# Mutating an antibody Fv against a winged helix protein

The target is a winged helix DNA-binding protein from Actinomycetota.

Target sequence: MAEWSFLTKHAAVLLCIAQDPGARLRDIAAAVDVTERTAHGIVADLAEGGYVVKKREGRRNSYQIQPHLPLHTPVGRERTIGEVLGVLMDGSTKRRSQRRA

Starting Fv, with heavy (HC) and light (LC) chains each numbered sequentially: VH: QVQLQQPGTELVNPGASLKMSCKTSGYIFTNYSMHWVKQTPGQGLEWIGAINIGIGRTSYSQKFKGKATLTTDTSSSTAYMQLSSLTSEDSAVYYCARSVKQNIVYWGQGTSVTVSS VL: QIVLTQSPSSLAVSVGEKVTLSCKSSQSLLDEDTGIEYLAWYQQKSGRSPKLLLHWVDTRNSGVPDRFTGSGSGTDFTLTISSVKAEDLAVYYCQQGVDGIYTFGGGTKLEIK

Modelled complex:
């Protein structure tokens, strides 16, 4: 029996990228418990929607999230992806005050 | 049901510009890139370019830079391609096609463009 | 620009025969970060729009029969039809999409005797 989760695999991958923009595909796949090919497909979906932009920096890729893009939901008021990611990342063990500009 | 609707035929004069449409339905328009592909009998399929609708980013084949311009109207879920300075070499079938995971999957029926000599 | 060269340009086979179509790329199609090779195959029947058969070399698109298989790596790729049916009469194109820039091969016309 599969365990359920509040987050889709797409949301989980996006959260992984928000926490580590330089994450390798194998690390993303391990974190969300999917194959690398599945993780690539999810990242490709996010890129298709413009939610992530792949940037090559030297020999590595990094991912730039587009936080202004909307979360399309049938219920409640529409939120941006940045608003949702902000809430999810605030629950981490890292202190928010360490990110003051 | 994903649908891409294109006008069937266009007859145009040499030197004119043509803006052709690709009206979409059955999915969230901004979640997928739109591609445009030219087909001629002697040259097969040629990729013209694509637009990432969510962020408005275009990319073009080098051959079509300056020839094709890709735009969208998100309020009507419609993608457009404008071809400029038409010649007889532009006579072809032009497809719009939507990608999934960066693979071109859903195709319109094509617009047949004839540039009169 | 990456150039795809398909061979043969045409061939005719009988129903039930195995068919092997070649696509050769001027450059490697491997993205070393993802481990993915961005090579796809399309079928186009006369008067119809192209139909995606395979992507990422060997992944069949939904609804594509398993007699269509893809193989290859680097610069050399193959589409195999294990037992050709009359309905497989079409032109077959390979396509690459490395770095978001796409190109098609010139196509292979498959005729049924």

All structures and binding effects described here are predicted by computation; none is measured.

## HC G54D

What does an aspartate do at this CDR-H2 position?

HC G54D is predicted to be very harmful. The glycine only grazes target G49 and L69, and the candidate has no reliable bound structure. A negative charge may be unwelcome beside backbone oxygens and a leucine.

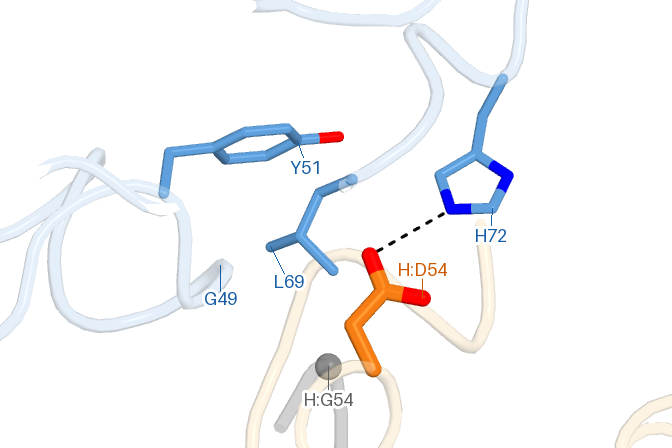
HC G54D near target G49, Y51, L69 and H72, with the old residue gray, the new orange and the target's blue. Throughout, dashed lines are the polar contacts of just the one model drawn; the text counts only contacts that most of the models share.

## HC T30L + LC I36Y+Y38F+T59I

How do these mutations in CDR-H1, L1 and L2 fare?

Predicted binding is greatly reduced, and the pose becomes uncertain. LC Y38F and T59I remove hydroxyls that hydrogen-bond to target H40 and R37, respectively. LC I36Y enlarges another neighbor of that histidine, and HC T30L alters a marginal contact, so no single mutation can be blamed.

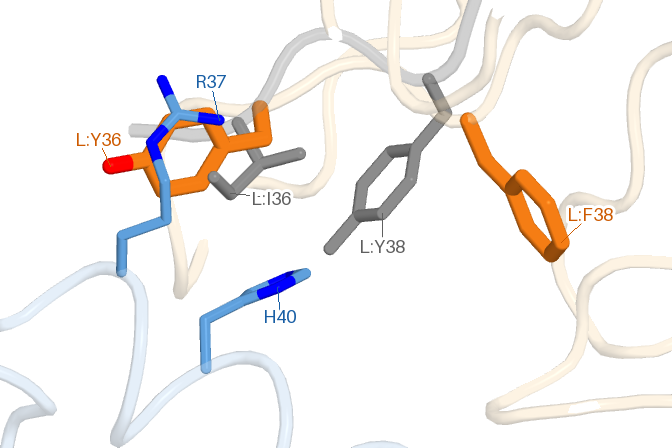
LC I36Y+Y38F beside target R37 and H40.

## HC S33D+V100I+K101A + LC H55N

What follows from making the heavy-chain loops more negative?

The candidate is a far poorer predicted binder, with no dependable pose. Alanine cannot keep the salt bridge from HC K101, in CDR-H3, to target D45. HC S33D puts an acid where the backbone bonds to target E48, possibly repelling it. HC V100 and the framework residue LC H55 have little or no contact to lose.

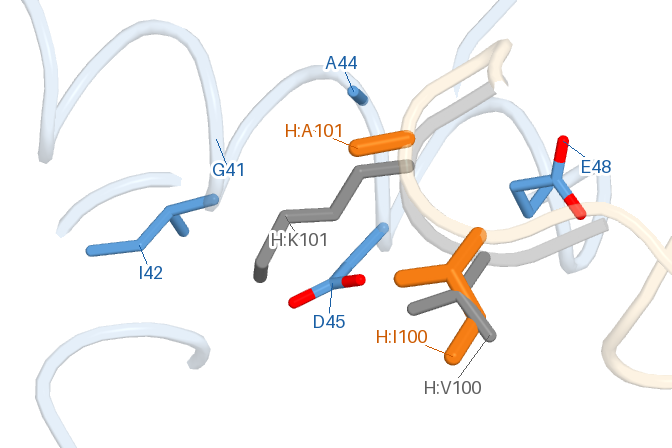
HC V100I+K101A, overlaid on the incumbent's pose, near target G41, D45 and E48.

## HC T30I+S33D+I55D+S99Y

How does the interface respond to these changes across all three heavy-chain loops?

They are predicted to be severely damaging, leaving no clear binding mode. HC S33 and S99 both hydrogen-bond to target E48, which an acid and a bulky ring could repel and crowd. HC I55D also charges a side chain resting against target G50 and Q66.

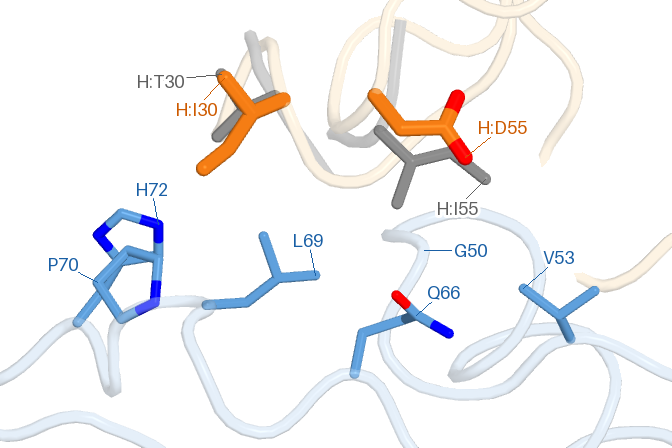
HC T30I+I55D, overlaid on the incumbent's pose, near target G50, Q66 and H72.

## HC N52D+I55A+K101R + LC D58T

What is the net effect of this set in CDR-H2, H3 and L2?

Predicted binding is sharply reduced. HC N52D loses a hydrogen bond to the backbone of target A47, plausibly because aspartate cannot donate one, and HC I55A gives up packing against target G50 and Q66. HC R101 keeps the salt bridge to target D45 and gains a backbone bond to target E48, while HC Q102 loses its hold on that glutamate. LC D58T changes little at the interface.

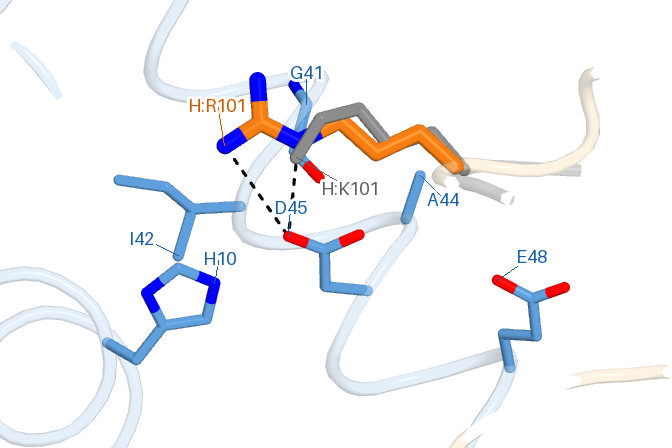
HC K101R near target G41, D45 and E48.

## HC V100Y

What happens with an aromatic ring at this CDR-H3 position?

HC V100Y alone makes a much poorer predicted binder. Valine brushes target E48, and tyrosine brushes target D45 instead. These faint contacts do not explain so large an effect.

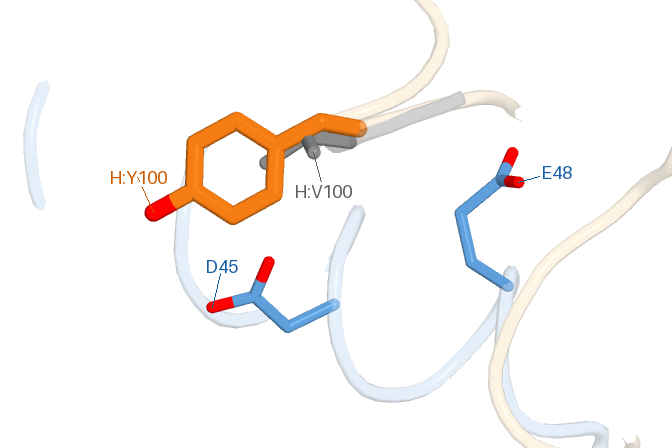
HC V100Y beside target D45 and E48.

## HC I28V+V100L + LC I36L+T59L

How much do these mostly conservative swaps matter?

Together they are predicted to be very harmful, and the Fv cannot be placed reliably. LC T59L removes the hydroxyl that bonds to target R37. The others reshape aliphatic side chains next to target H72, E48 and H40, so shape may matter as well.

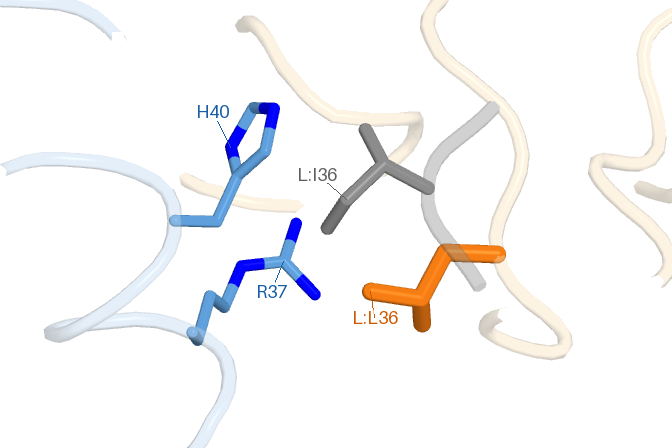
LC I36L, overlaid on the incumbent's pose, beside target R37 and H40.

## HC I28T + LC D31G+D33N+Y38F

What comes of a candidate with a less acidic CDR-L1?

Predicted binding is much reduced, with no trustworthy pose. LC D31G removes a salt bridge to target K54, a plausible cost. The other mutations alter partners of target H72, N61 and H40, and their effects cannot be separated.

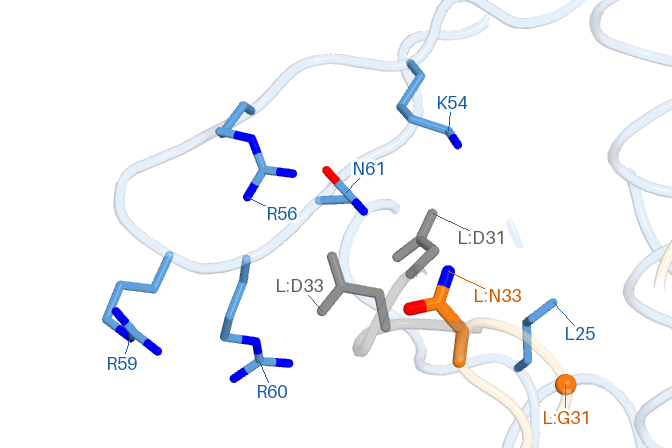
LC D31G+D33N near target K54, R60 and N61.

## HC I28L+T30G+K101Y + LC T34Y

How does a set that brings tyrosines into CDR-H3 and L1 perform?

It is predicted to be highly damaging, and the bound geometry is unresolved. HC K101Y removes the charge paired with target D45, while LC T34Y may crowd target L25 and H40. The two CDR-H1 mutations near target H72 could also contribute.

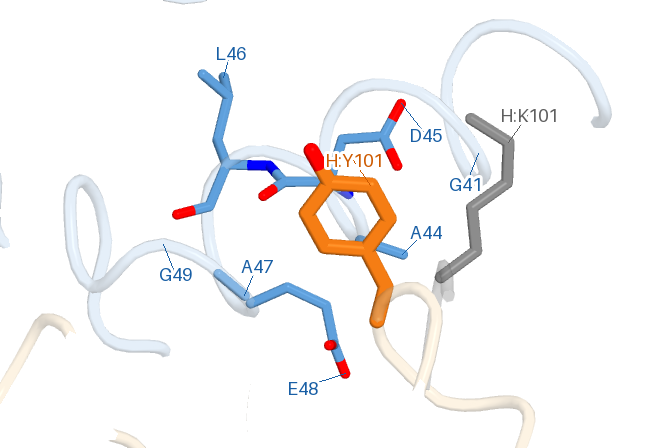
HC K101Y, overlaid on the incumbent's pose, near target G41, A44 and D45.

## LC Y38S

What happens when this CDR-L1 tyrosine shrinks to serine?

LC Y38S is predicted to be helpful, and the candidate becomes the incumbent. Tyrosine packs against target H40 and hydrogen-bonds to it, whereas serine makes no lasting contact. LC T34 also loses its packing on that histidine. These losses do not explain the gain, though relief of crowding is one possibility.

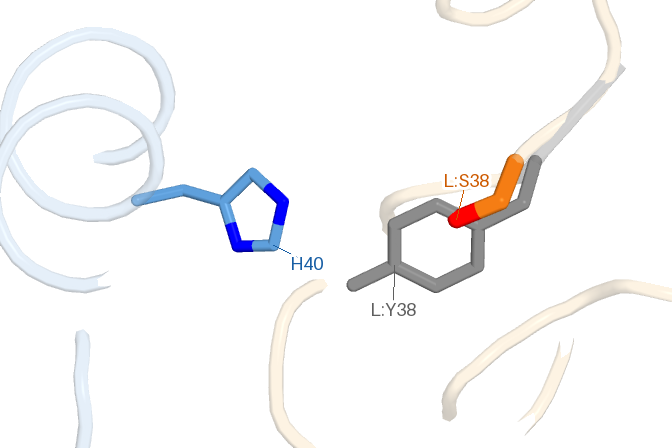
LC Y38S beside target H40.

## HC G54N

With LC Y38S in place, what does an amide do in CDR-H2?

HC G54N leaves predicted binding about unchanged and is not kept. Asparagine bonds to the backbone of target G49 and packs against L69, both of which glycine only skims. LC T34 regains target H40, but HC N31 loses its backbone bond to target G49, so the changes may cancel. The contrast with HC G54D suggests that charge matters more than size here, although the backgrounds differ.

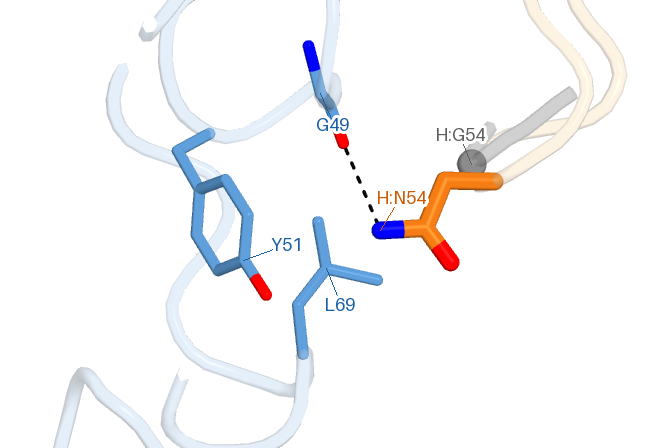
HC G54N near target G49, Y51 and L69.

## HC N31H+V100L+K101V + LC D58K

What if CDR-H3 loses a lysine and CDR-L2 gains one?

This combination is a far poorer predicted binder and lacks a credible pose. It removes two of the incumbent's salt bridges, HC K101 to target D45 and LC D58 to target R37. The new lysine may also repel that arginine, although no mutation is tested alone.

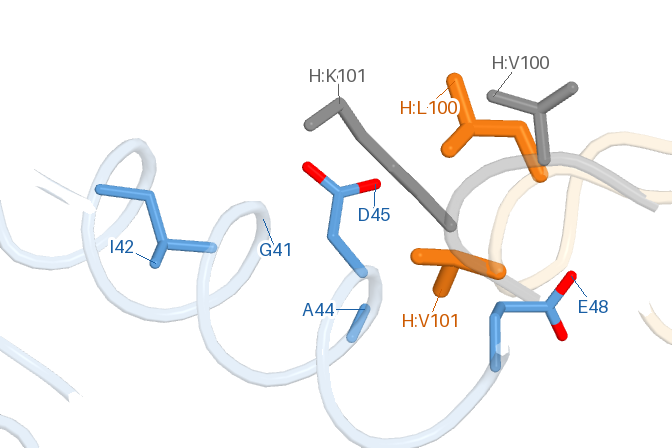
HC V100L+K101V, overlaid on the incumbent's pose, near target A44, D45 and E48.

## HC T30Q+N52Y+I55L + LC W56Q

What results from a set that adds a ring to CDR-H2 and takes one from CDR-L2?

It is predicted to be strongly harmful, with no well-defined complex. LC W56 lies across target R37, H40 and G41, a surface glutamine probably cannot cover. HC N52Y replaces the compact amide bonded to the backbone of target A47, another possible cost.

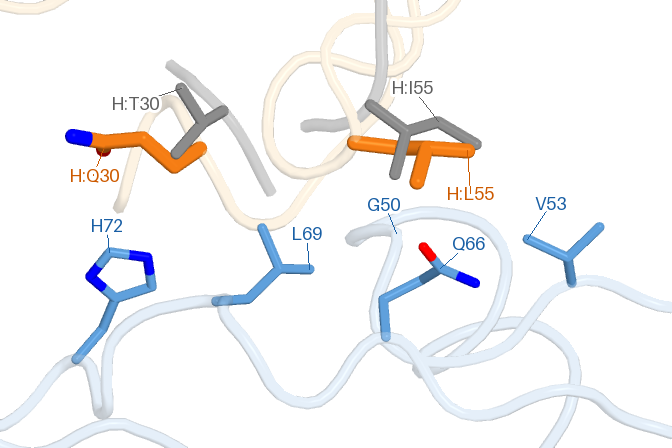
HC T30Q+I55L near target G50, Q66 and H72.

## HC I28S

How does a small polar residue serve at this CDR-H1 position?

HC I28S is predicted to be harmless but offers no clear gain, so the incumbent stays. Serine loses isoleucine's packing against target H72, while LC D33 gains a bond to the backbone of target N61. That packing appears dispensable, or its loss is offset.

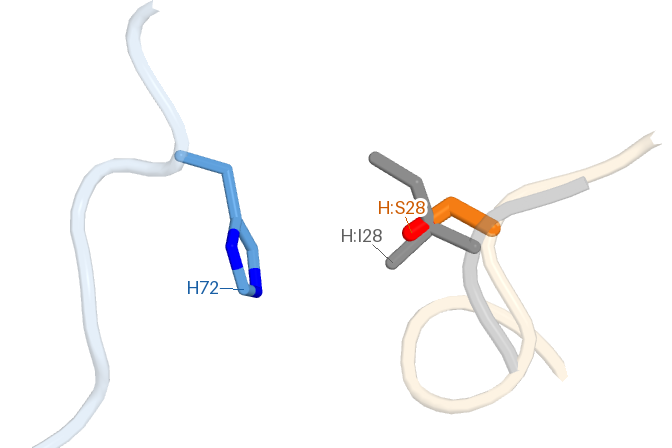
HC I28S beside target H72.

## HC N31L+Y32H+K101R + LC I36F

What do these mutations in CDR-H1, H3 and L1 add up to?

Predicted binding is improved, and all four pass into the new incumbent. HC L31 keeps the backbone bond to target G49 and adds packing against Y51 and H72. LC F36 extends isoleucine's contact with target H40 to L25, E36 and R37, and LC T34 again touches that histidine.

HC R101 preserves lysine's contacts, including the salt bridge to target D45, and HC H32 stays marginal. Broader packing is a likely source of the gain, but no mutation is isolated. HC K101R also appears in a much poorer predicted binder, so it guarantees nothing.

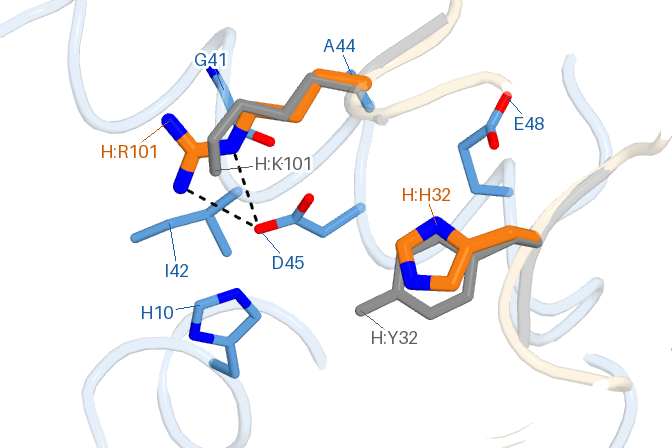
HC Y32H+K101R near target G41, A44, D45 and E48.

## HC T30V+S33H + LC D33G+W56Y

How does this candidate compare with the updated incumbent?

It is a much poorer predicted binder, and its placement is uncertain. LC D33G deletes a CDR-L1 side chain that rests on target R60 and bonds to N61. HC S33H may crowd target E48, and LC W56Y offers target R37, H40 and G41 a smaller ring. Any of these could be responsible.

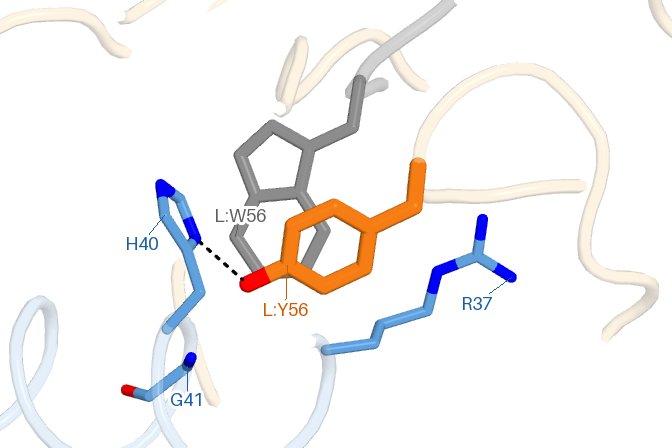
LC W56Y beside target R37, H40 and G41.

## The final design and what the target favors

The best design carries HC N31L+Y32H+K101R + LC I36F+Y38S. Its predicted binding is greatly improved over the start, and its interface is confidently modelled.

Final sequence: VH: QVQLQQPGTELVNPGASLKMSCKTSGYIFTLHSMHWVKQTPGQGLEWIGAINIGIGRTSYSQKFKGKATLTTDTSSSTAYMQLSSLTSEDSAVYYCARSVRQNIVYWGQGTSVTVSS VL: QIVLTQSPSSLAVSVGEKVTLSCKSSQSLLDEDTGFESLAWYQQKSGRSPKLLLHWVDTRNSGVPDRFTGSGSGTDFTLTISSVKAEDLAVYYCQQGVDGIYTFGGGTKLEIK

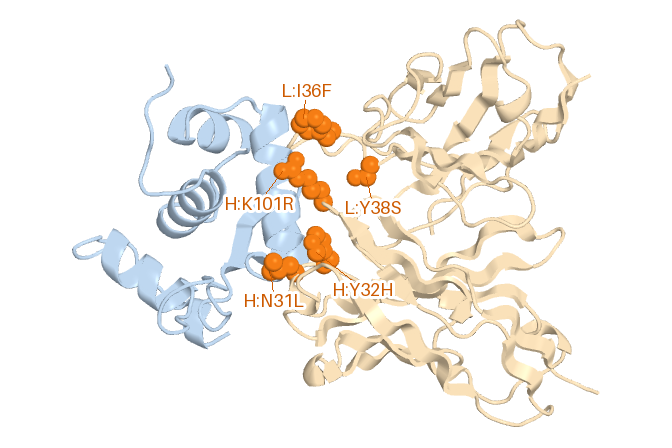
The final complex, with the target pale blue, the binder pale orange and the mutated side chains as orange spheres.

Along the target helix, the predictions favor a positive side chain at HC 101 facing target D45. Target E48 takes hydrogen bonds from HC S99 and the backbones of HC S33 and Q102, while the amide of HC N52 bonds to the backbone of target A47.

The target's basic residues pair with light-chain acids in the model: K54 with LC D31, R59 with LC E32, R37 with LC D58 and R56 with LC D99. LC D33 and T59 add hydrogen bonds to target N61 and R37.

For packing, the favored design has leucine at HC 31 against target Y51 and H72, and aromatics at LC 36 and 56 around target R37 and H40. Serine is preferred to tyrosine at LC 38, while HC 28 tolerates serine and HC 54 asparagine.

The predictions argue directly against aspartate at HC 54 and tyrosine at HC 100. Less certainly, since the evidence comes from combinations, they discourage neutralizing HC 101, placing acid or bulk at HC 33, replacing HC N52 or LC W56, and stripping the light chain's contacting acids.